The target is a GAF domain-containing protein from Actinomycetota, possibly just one domain of it. The site is a largely acidic surface of helices, strands and loops, and the binder is a nanobody.

Target: MLGLRRKRKDDVDAQVVLENLQRLEAVNATHLIGSEPRPEFDDLAEKASDALRAPMAFLSIVTADRTHLVGAAGLDGELEEVRQVACEESYCQHVVAFDDVLVVDNALADSLVADHPATADGVRAYLGVPIRKNGHTIGSFCVVDRKPRRWTDRNLATLEALAAQVTEAIG

Starting nanobody: QVQLVESGGGLVQVGGSLRLSCVVSGSIFGSSIMGWYRQAPGKRREMVADISYRGYPNYAGSVKGRFTISRDNAKKTSYLQMNNVKPEDTGVYYCRLLRLNSYWGQGTQVTVSS

This is the structural model for those sequences.
């Protein structure tokens, strides 16, 4: 049932959600943007990558215009140095906008993301769960593959358990 | 088939000004954060400035107040206005897109002379 958990995109204006001032206050309250990297978030991303056997995993914290990869596993060297992309160029904006799990088994066959910049860069599968602070969705904890996947309920349960540890570590 | 082409580099006197441009061409989305980096001889490449599609810039501390980044989304072009240049601004300036895959320009030389 994982592939049926998204709202229709014409029901949500993503940019209105991303720019919401109370949400951005919750993002700022984490103190994760612009601070020194915390190794525990990279460790949690590595655990997700290992457990779901996906080559990439991220803790993404989403501002109005940028997605910050606060925890990461599997990044290539040059993006590792920067750890951010445009919100428009990450599926994580949709997790925040919908405040719900995003399941993408095959990006080329998914009407939400088939024409998306991350799909053009080679993303083919994505499983992401919301990360919340002070009642607002501030980002996504996710795994990513360049090959199609069939995400299972066990995969989702595992990712949600690790996301709870992420939320605990954020405080 | 995606190309980033820098232009506007050259020789500039200390205290002077220079404007760099980077044009992105090819089949690619125009929404990327566009950045400028530089590399002086014997040093690591460092961030100078970047700008989101919505026009929000970041600057390295060493250039804040002297350099201004801007972009023209219709032309897929970023601009780096370099004012009050100093000898330490000498180096090769590269534009890039901050995306999952790496996209870099070829670089343009800026040389600040006294």
């Amino acid at each position: 049932m994982l592939g049926l958990r998204r709202k229709r995109k014409d029901d949500v204006d993503a940019q209105v959600v991303l720019e919401n001032l109370q949400r951005l206050e919750a993002v700022n309250a984490t103190h994760l943007i612009g601070s020194e990297p915390r190794p525990e978030f990279d460790d949690l991303a590595e655990k997700a990558s290992d457990a779901l056997r996906a080559p990439m995993a991220f803790l993404s914290i989403v501002t109005a215009d940028r997605t910050h990869l606060v925890g990461a596993a599997g990044l290539d060297g040059e993006l590792e140095e920067v750890r951010q992309v445009a919100c428009e160029e990450s599926y994580c904006q949709h997790v925040v906008a919908f405040d719900d799990v995003l399941v993408v088994d095959n990006a080329l066959a998914d009407s939400l993301v088939a024409d998306h910049p991350a799909t053009a860069d080679g993303v083919r599968a994505y499983l992401g769960v919301p990360i919340r602070k002070n009642g607002h969705t501030i980002g996504s904890f996710c795994v990513v593959d360049r090959k199609p996947r069939r995400w299972t309920d066990r995969n989702l349960a595992t990712l949600e358990a690790l996301a709870a540890q992420v939320t605990e570590a954020i405080g | 088939q995606v190309q980033l082409v820098e232009s506007g580099g050259g020789l500039v006197q200390v205290g002077g000004s220079l404007r760099l441009s980077c044009v992105v061409s090819g089949s690619i989305f125009g929404s990327s954060i566009m950045g400028w980096y530089r590399q002086a001889p014997g040093k690591r490449r460092e961030m100078v400035a970047d700008i989101s599609y919505r026009g929000y810039p970041n600057y390295a501390g060493s250039v804040k107040g002297r350099f201004t980044i801007s972009r023209d989304n219709a032309k897929k072009t970023s601009y780096l206005q370099m004012n009050n240049v100093k000898p330490e601004d000498t180096g090769v300036y590269y534009c890039r897109l901050l995306r999952l895959n790496s996209y870099w320009g070829q670089g343009t030389q800026v040389t600040v002379s006294s």

All structures here were computed, and designs were judged on predicted interfaces, with no affinity measured. Numbering runs sequentially along each chain, without an antibody scheme. At the start, CDR1 lay against target E88, E89 and P117, CDR2 against D65 and R66, and CDR3 reached from E78 to D121. Each design was built on the incumbent, the best so far, and compared with it.

The first design was S32T+N101T, and predicted affinity fell. T32 kept the serine's hydrogen bonds to target E89 and added packing. N101, however, had hydrogen-bonded to target R146 and the D121 backbone, whereas T101 only grazed D121, which may have outweighed that gain.

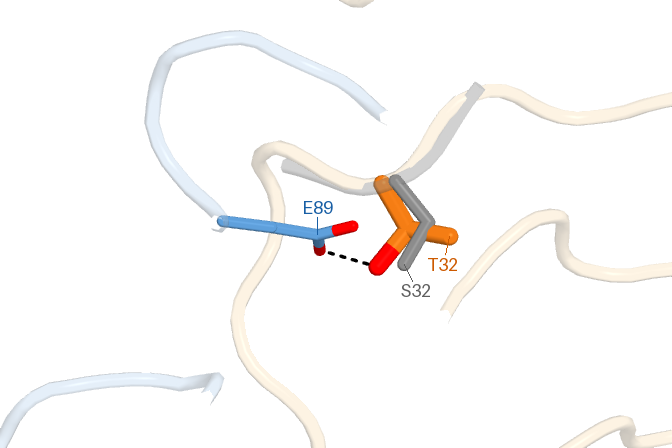
S32T beside target E89, with the old side chain gray, the new one orange and target residues blue. In every panel, a dashed line is a polar contact in that particular model; the description keeps to bonds found in a majority of the models.

N101H alone lowered predicted affinity. Histidine made neither of the asparagine's hydrogen bonds, and binder S102 lost its bond to target E78. The ring seems a poor substitute for the small amide.

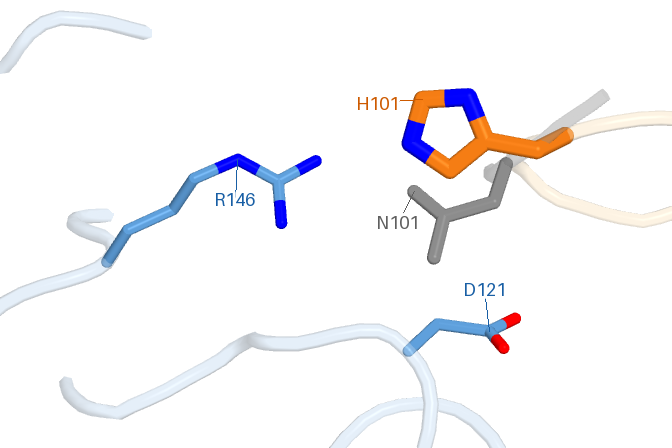
N101H with target D121 and R146.

With F29R+N58Q+N101S, predicted affinity fell sharply. F29 had rested on target D115, H116, P117 and A120, but arginine offered only a hydrogen bond to the D115 backbone. S101 had no lasting contact, and binder S31 let go of target E88 and E89. Q58 gained contacts with target R66 and Q84, evidently not enough to compensate.

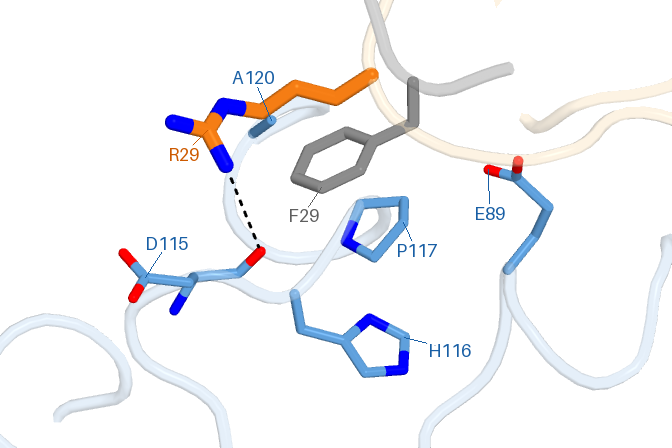
F29R with target E89, D115, H116, P117 and A120.

I33S brought a steep fall in predicted affinity, and the nanobody could no longer be placed confidently. The isoleucine had packed against target R66, V85 and A86. Serine is probably too small and polar to cover that patch.

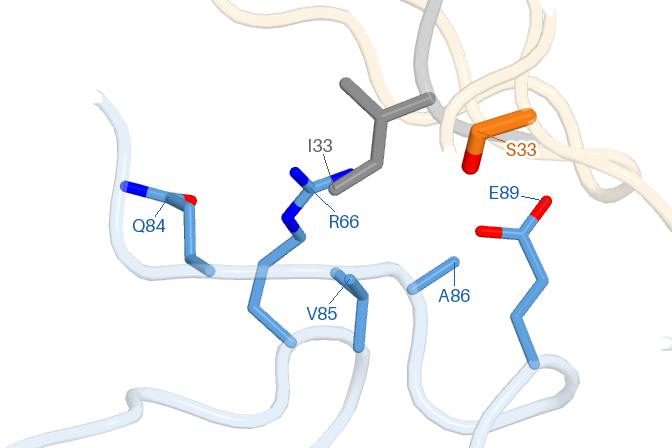
I33S with target R66, Q84, V85, A86 and E89.

Predicted affinity rose with I51D+N58Q. Position 51 scarcely met target R66 before or after. Glutamine, one methylene longer than asparagine, turned glancing contacts into packing on target R66 and a hydrogen bond to Q84. That reach is the likelier explanation, though N58Q was never tested alone. Both edits entered the incumbent.

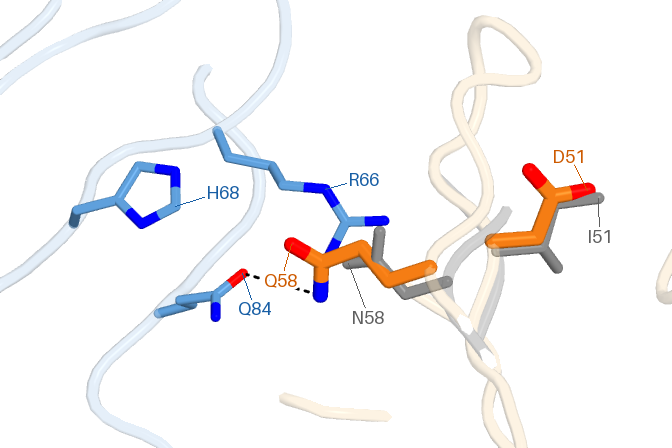
N58Q and I51D with target R66, H68 and Q84.

R99Y sent predicted affinity far down and left no reliable pose. The arginine had formed salt bridges with target E89 and D121 and a hydrogen bond to the P117 backbone. Neutral tyrosine presumably cannot replace a positive charge between these carboxylates.

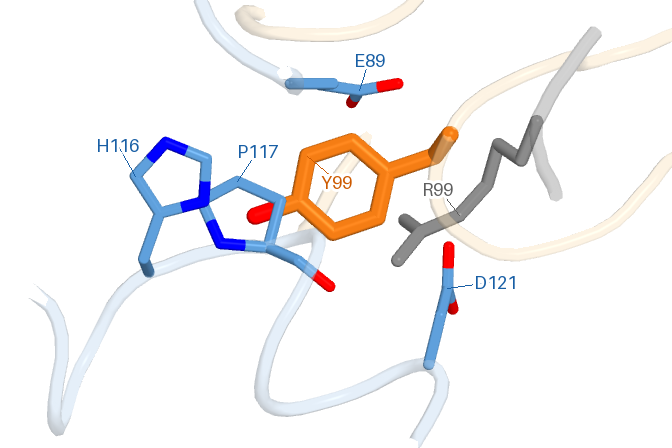
R99Y laid onto the incumbent's pose, with target E89, H116, P117 and D121.

D51S left predicted affinity about level, and the incumbent stayed. Both side chains merely brushed target R66, suggesting that the aspartate's charge contributed little.

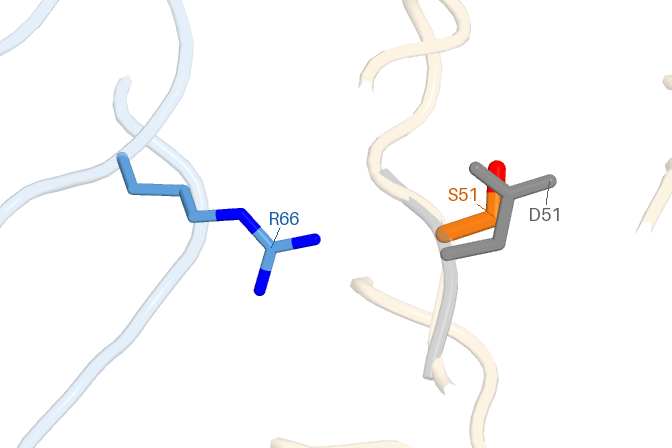
D51S beside target R66.

L98I raised predicted affinity and was carried forward. Leucine had packed on target V82 and Q84, and isoleucine kept only V82. Elsewhere, binder R54 gained packing on target D65, and binder N101 on D121. The local contacts do not explain the rise, although branching nearer the backbone might have steadied CDR3.

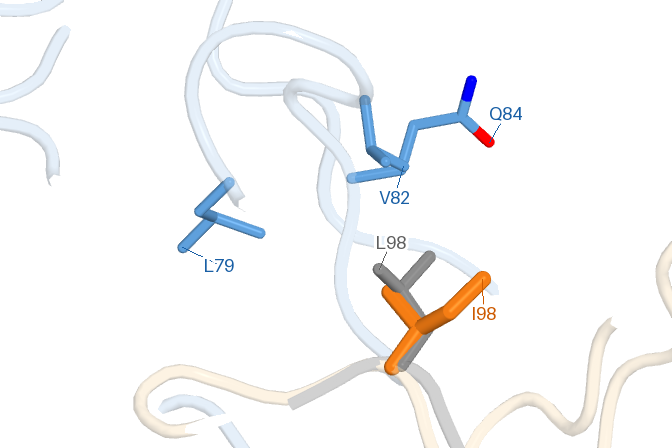
L98I with target L79, V82 and Q84.

For F29Y+G30K+S31G, predicted affinity dropped. F29, by now only skimming target E89 and P117, became a tyrosine with no persistent contact. K30 grazed target E89, while G31 gave up the serine's packing on E88 and hydrogen bond to E89. This design alone could not separate their effects.

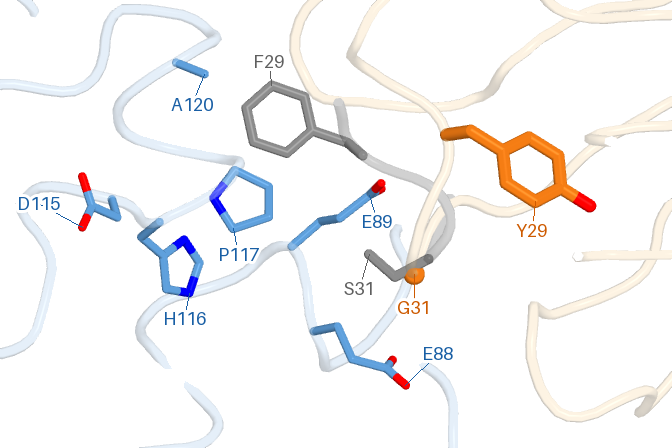
S31G and F29Y with target E88, E89, D115, H116, P117 and A120.

R54Y cut predicted affinity heavily. The arginine had hydrogen-bonded to target Q15, packed on D65 and formed a salt bridge with E88. Tyrosine instead lay against the target's own I33 in a shifted pose, and binder S31 and S32 lost hydrogen bonds to target E89. R54 apparently helped fix the nanobody's orientation.

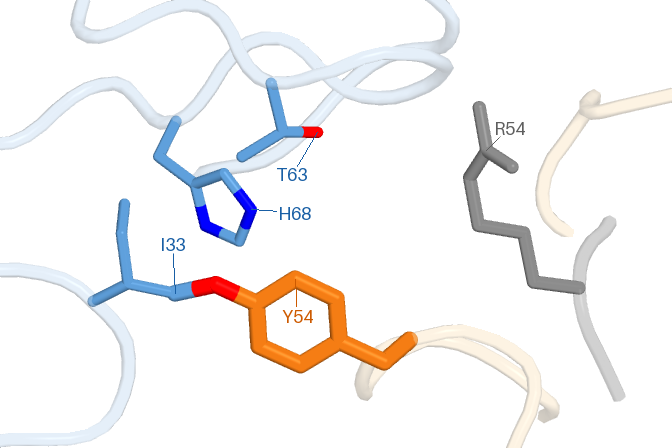
R54Y with the old binder laid onto the new pose, showing target I33, T63 and H68.

F29Y+S31G produced a fall in predicted affinity. Y29 hardly reached target E89, and G31 again lacked the serine's contacts, although binder R99 gained packing on target E89 and D121. So the pair was unfavorable even without K30.

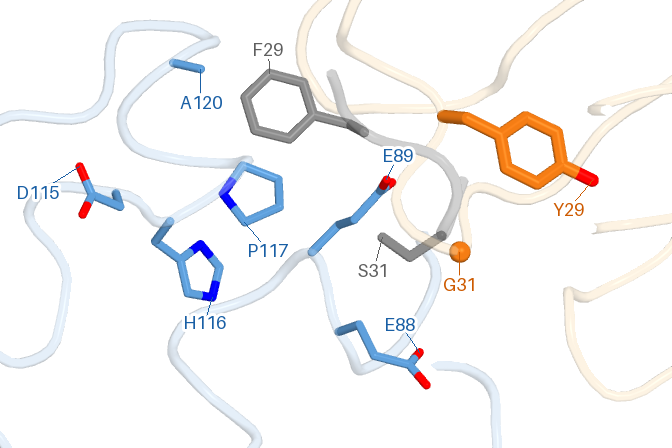
S31G and F29Y near target E88, E89, D115, H116, P117 and A120.

Predicted affinity plunged with D50Y+D51Y, and no dependable pose emerged. D50 had formed a salt bridge with target R66, while D51 was peripheral. Losing that bridge is a plausible cause, as is crowding by the adjacent rings.

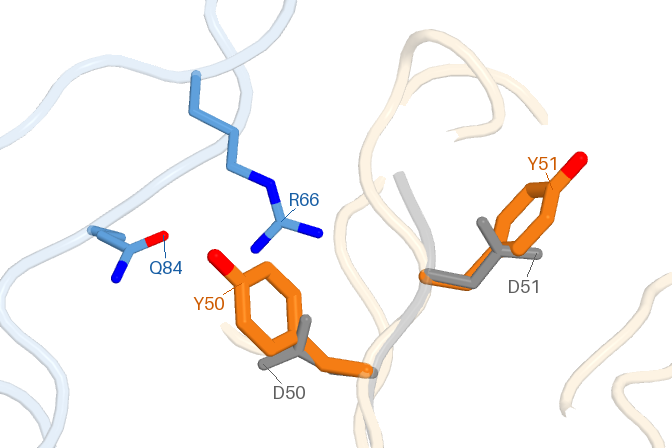
D50Y and D51Y laid onto the incumbent's pose, with target R66 and Q84.

P57Y+R99D gave a large fall in predicted affinity, with the binding pose unresolved. P57 had only skirted target R66. Aspartate at 99 would put a negative charge where arginine had bridged target E89 and D121, making it the stronger suspect, in keeping with R99Y.

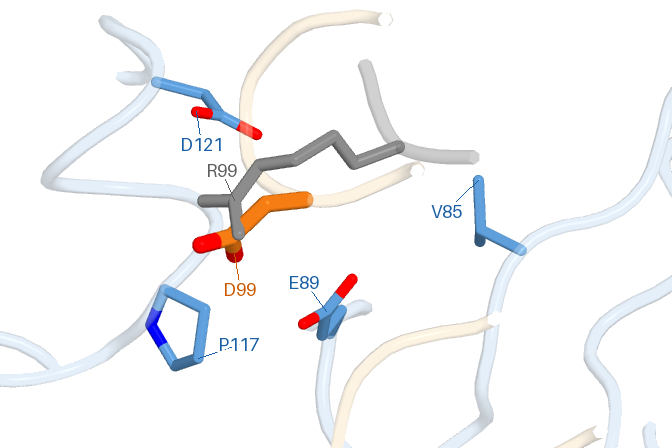
R99D laid onto the incumbent's pose, with target V85, E89, P117 and D121.

With Y56K+Q58R+N101I, predicted affinity dropped a long way. K56 lost the tyrosine's packing on target D65 and backbone hydrogen bond to R66. R58 still packed on target R66 but brought a like charge close to it. I101 packed on target D121 without the asparagine's hydrogen bonds, and binder R99 lost its salt bridge to target E89. Any of these could have contributed.

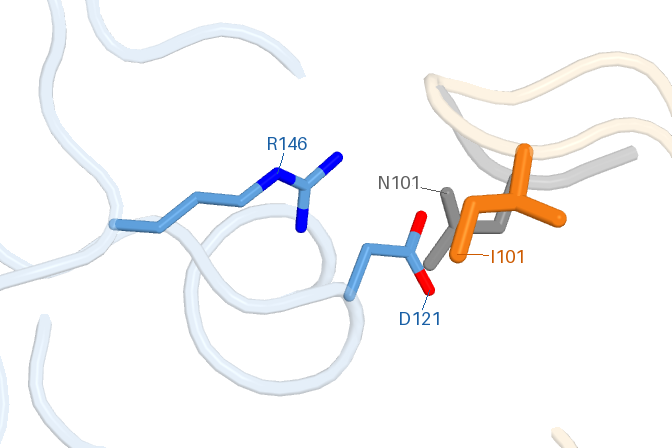
N101I with target D121 and R146.

L100T reduced predicted affinity greatly. Leucine had packed on target D121, whereas the shorter threonine made only faint contact with L79 and D121. Binder N101 also lost its hold on target D121, so the leucine's bulk may have seated this whole stretch of CDR3.

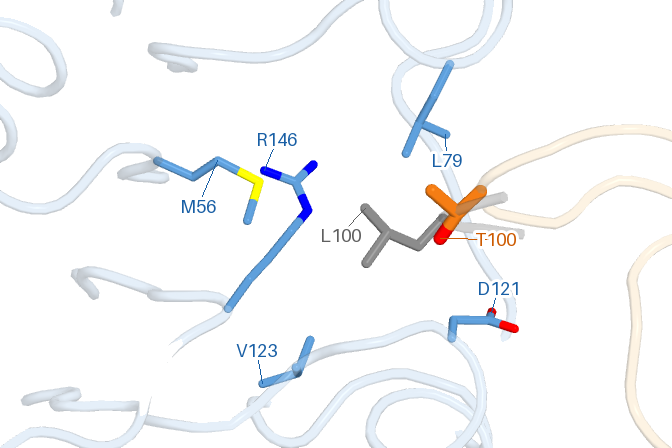
L100T with target M56, L79, D121, V123 and R146.

After S31D, predicted affinity was much lower. In place of serine's hydrogen bond to target E89 came a carboxylate near E88. The pose shifted, plausibly through repulsion, with the D31 backbone bonding to target R66 and binder I33 leaving target V85 and A86.

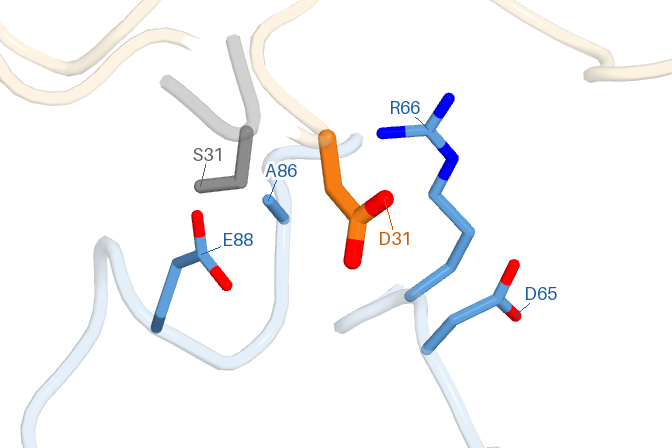
S31D with the old binder laid onto the new pose, showing target D65, R66, A86 and E88.

G30K+S31G+D51I lifted predicted affinity and became the incumbent, restoring the original isoleucine at 51. The edited residues touched the target only lightly, and binder S31 and S32 lost their hydrogen bonds to target E89. New packing appeared elsewhere: binder S52 on target R66, Y53 on E88 and R99 on E89. No edit can be credited alone. Both earlier designs with S31G also carried F29Y and D51, so the glycine's effect may depend on its context.

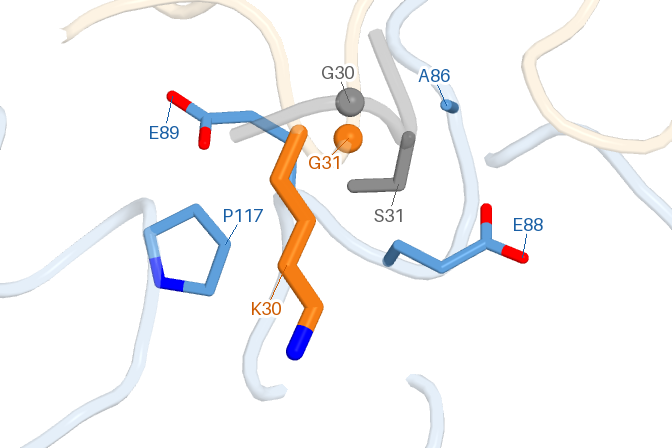
S31G and G30K with target A86, E88, E89 and P117.

R54P+N101D caused predicted affinity to fall steeply. Proline packed on target D65 but lacked the arginine's contacts with Q15 and E88, and binder Y53 also left E88. Position 101 was marginal before and after, so losing R54 is the likelier cause, as R54Y would suggest.

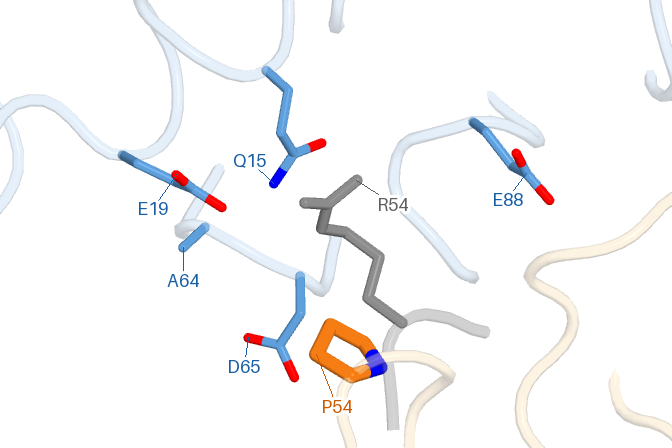
R54P with target Q15, E19, A64, D65 and E88.

The best design overall carried G30K+S31G+N58Q+L98I relative to the start. Its predicted affinity was far higher, and its interface was modelled with confidence.

Final nanobody: QVQLVESGGGLVQVGGSLRLSCVVSGSIFKGSIMGWYRQAPGKRREMVADISYRGYPQYAGSVKGRFTISRDNAKKTSYLQMNNVKPEDTGVYYCRLIRLNSYWGQGTQVTVSS

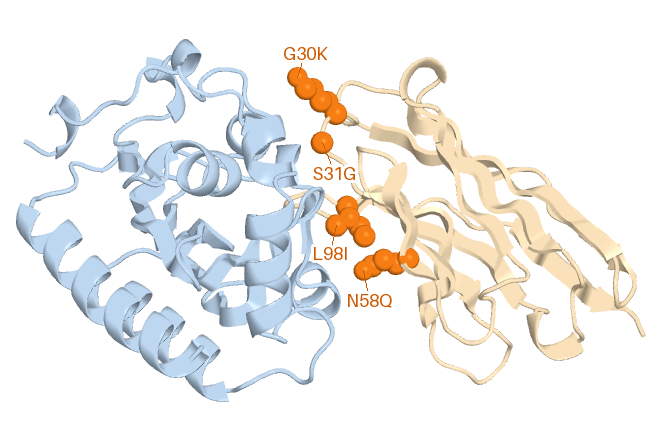
The final complex, target pale blue and binder pale orange, with side chains that differ from the start as orange spheres.

For this target, the predictions favor arginine at binder 99, between target E89 and D121, and at 54, reaching Q15 and E88. They favor hydrophobic bulk from binder I33 on target V85 and A86, I98 on V82, and L100 against A118 and D121. Around target D65 and R66, the preferred set was binder D50 for a salt bridge, S52 for a hydrogen bond, and Y56 and Q58 for packing, though none was tested alone. Binder R96, S102 and W104 supplied polar contacts to target E78 but were never varied.

Position 51 tolerated isoleucine, aspartate and serine, while every design replacing F29 or N101 fared worse, mostly alongside other edits. The predictions argue against shrinking binder 33 or 100, removing either key arginine, or placing an acid at 31 beside target E88, and probably against a positive charge at 58 beside target R66.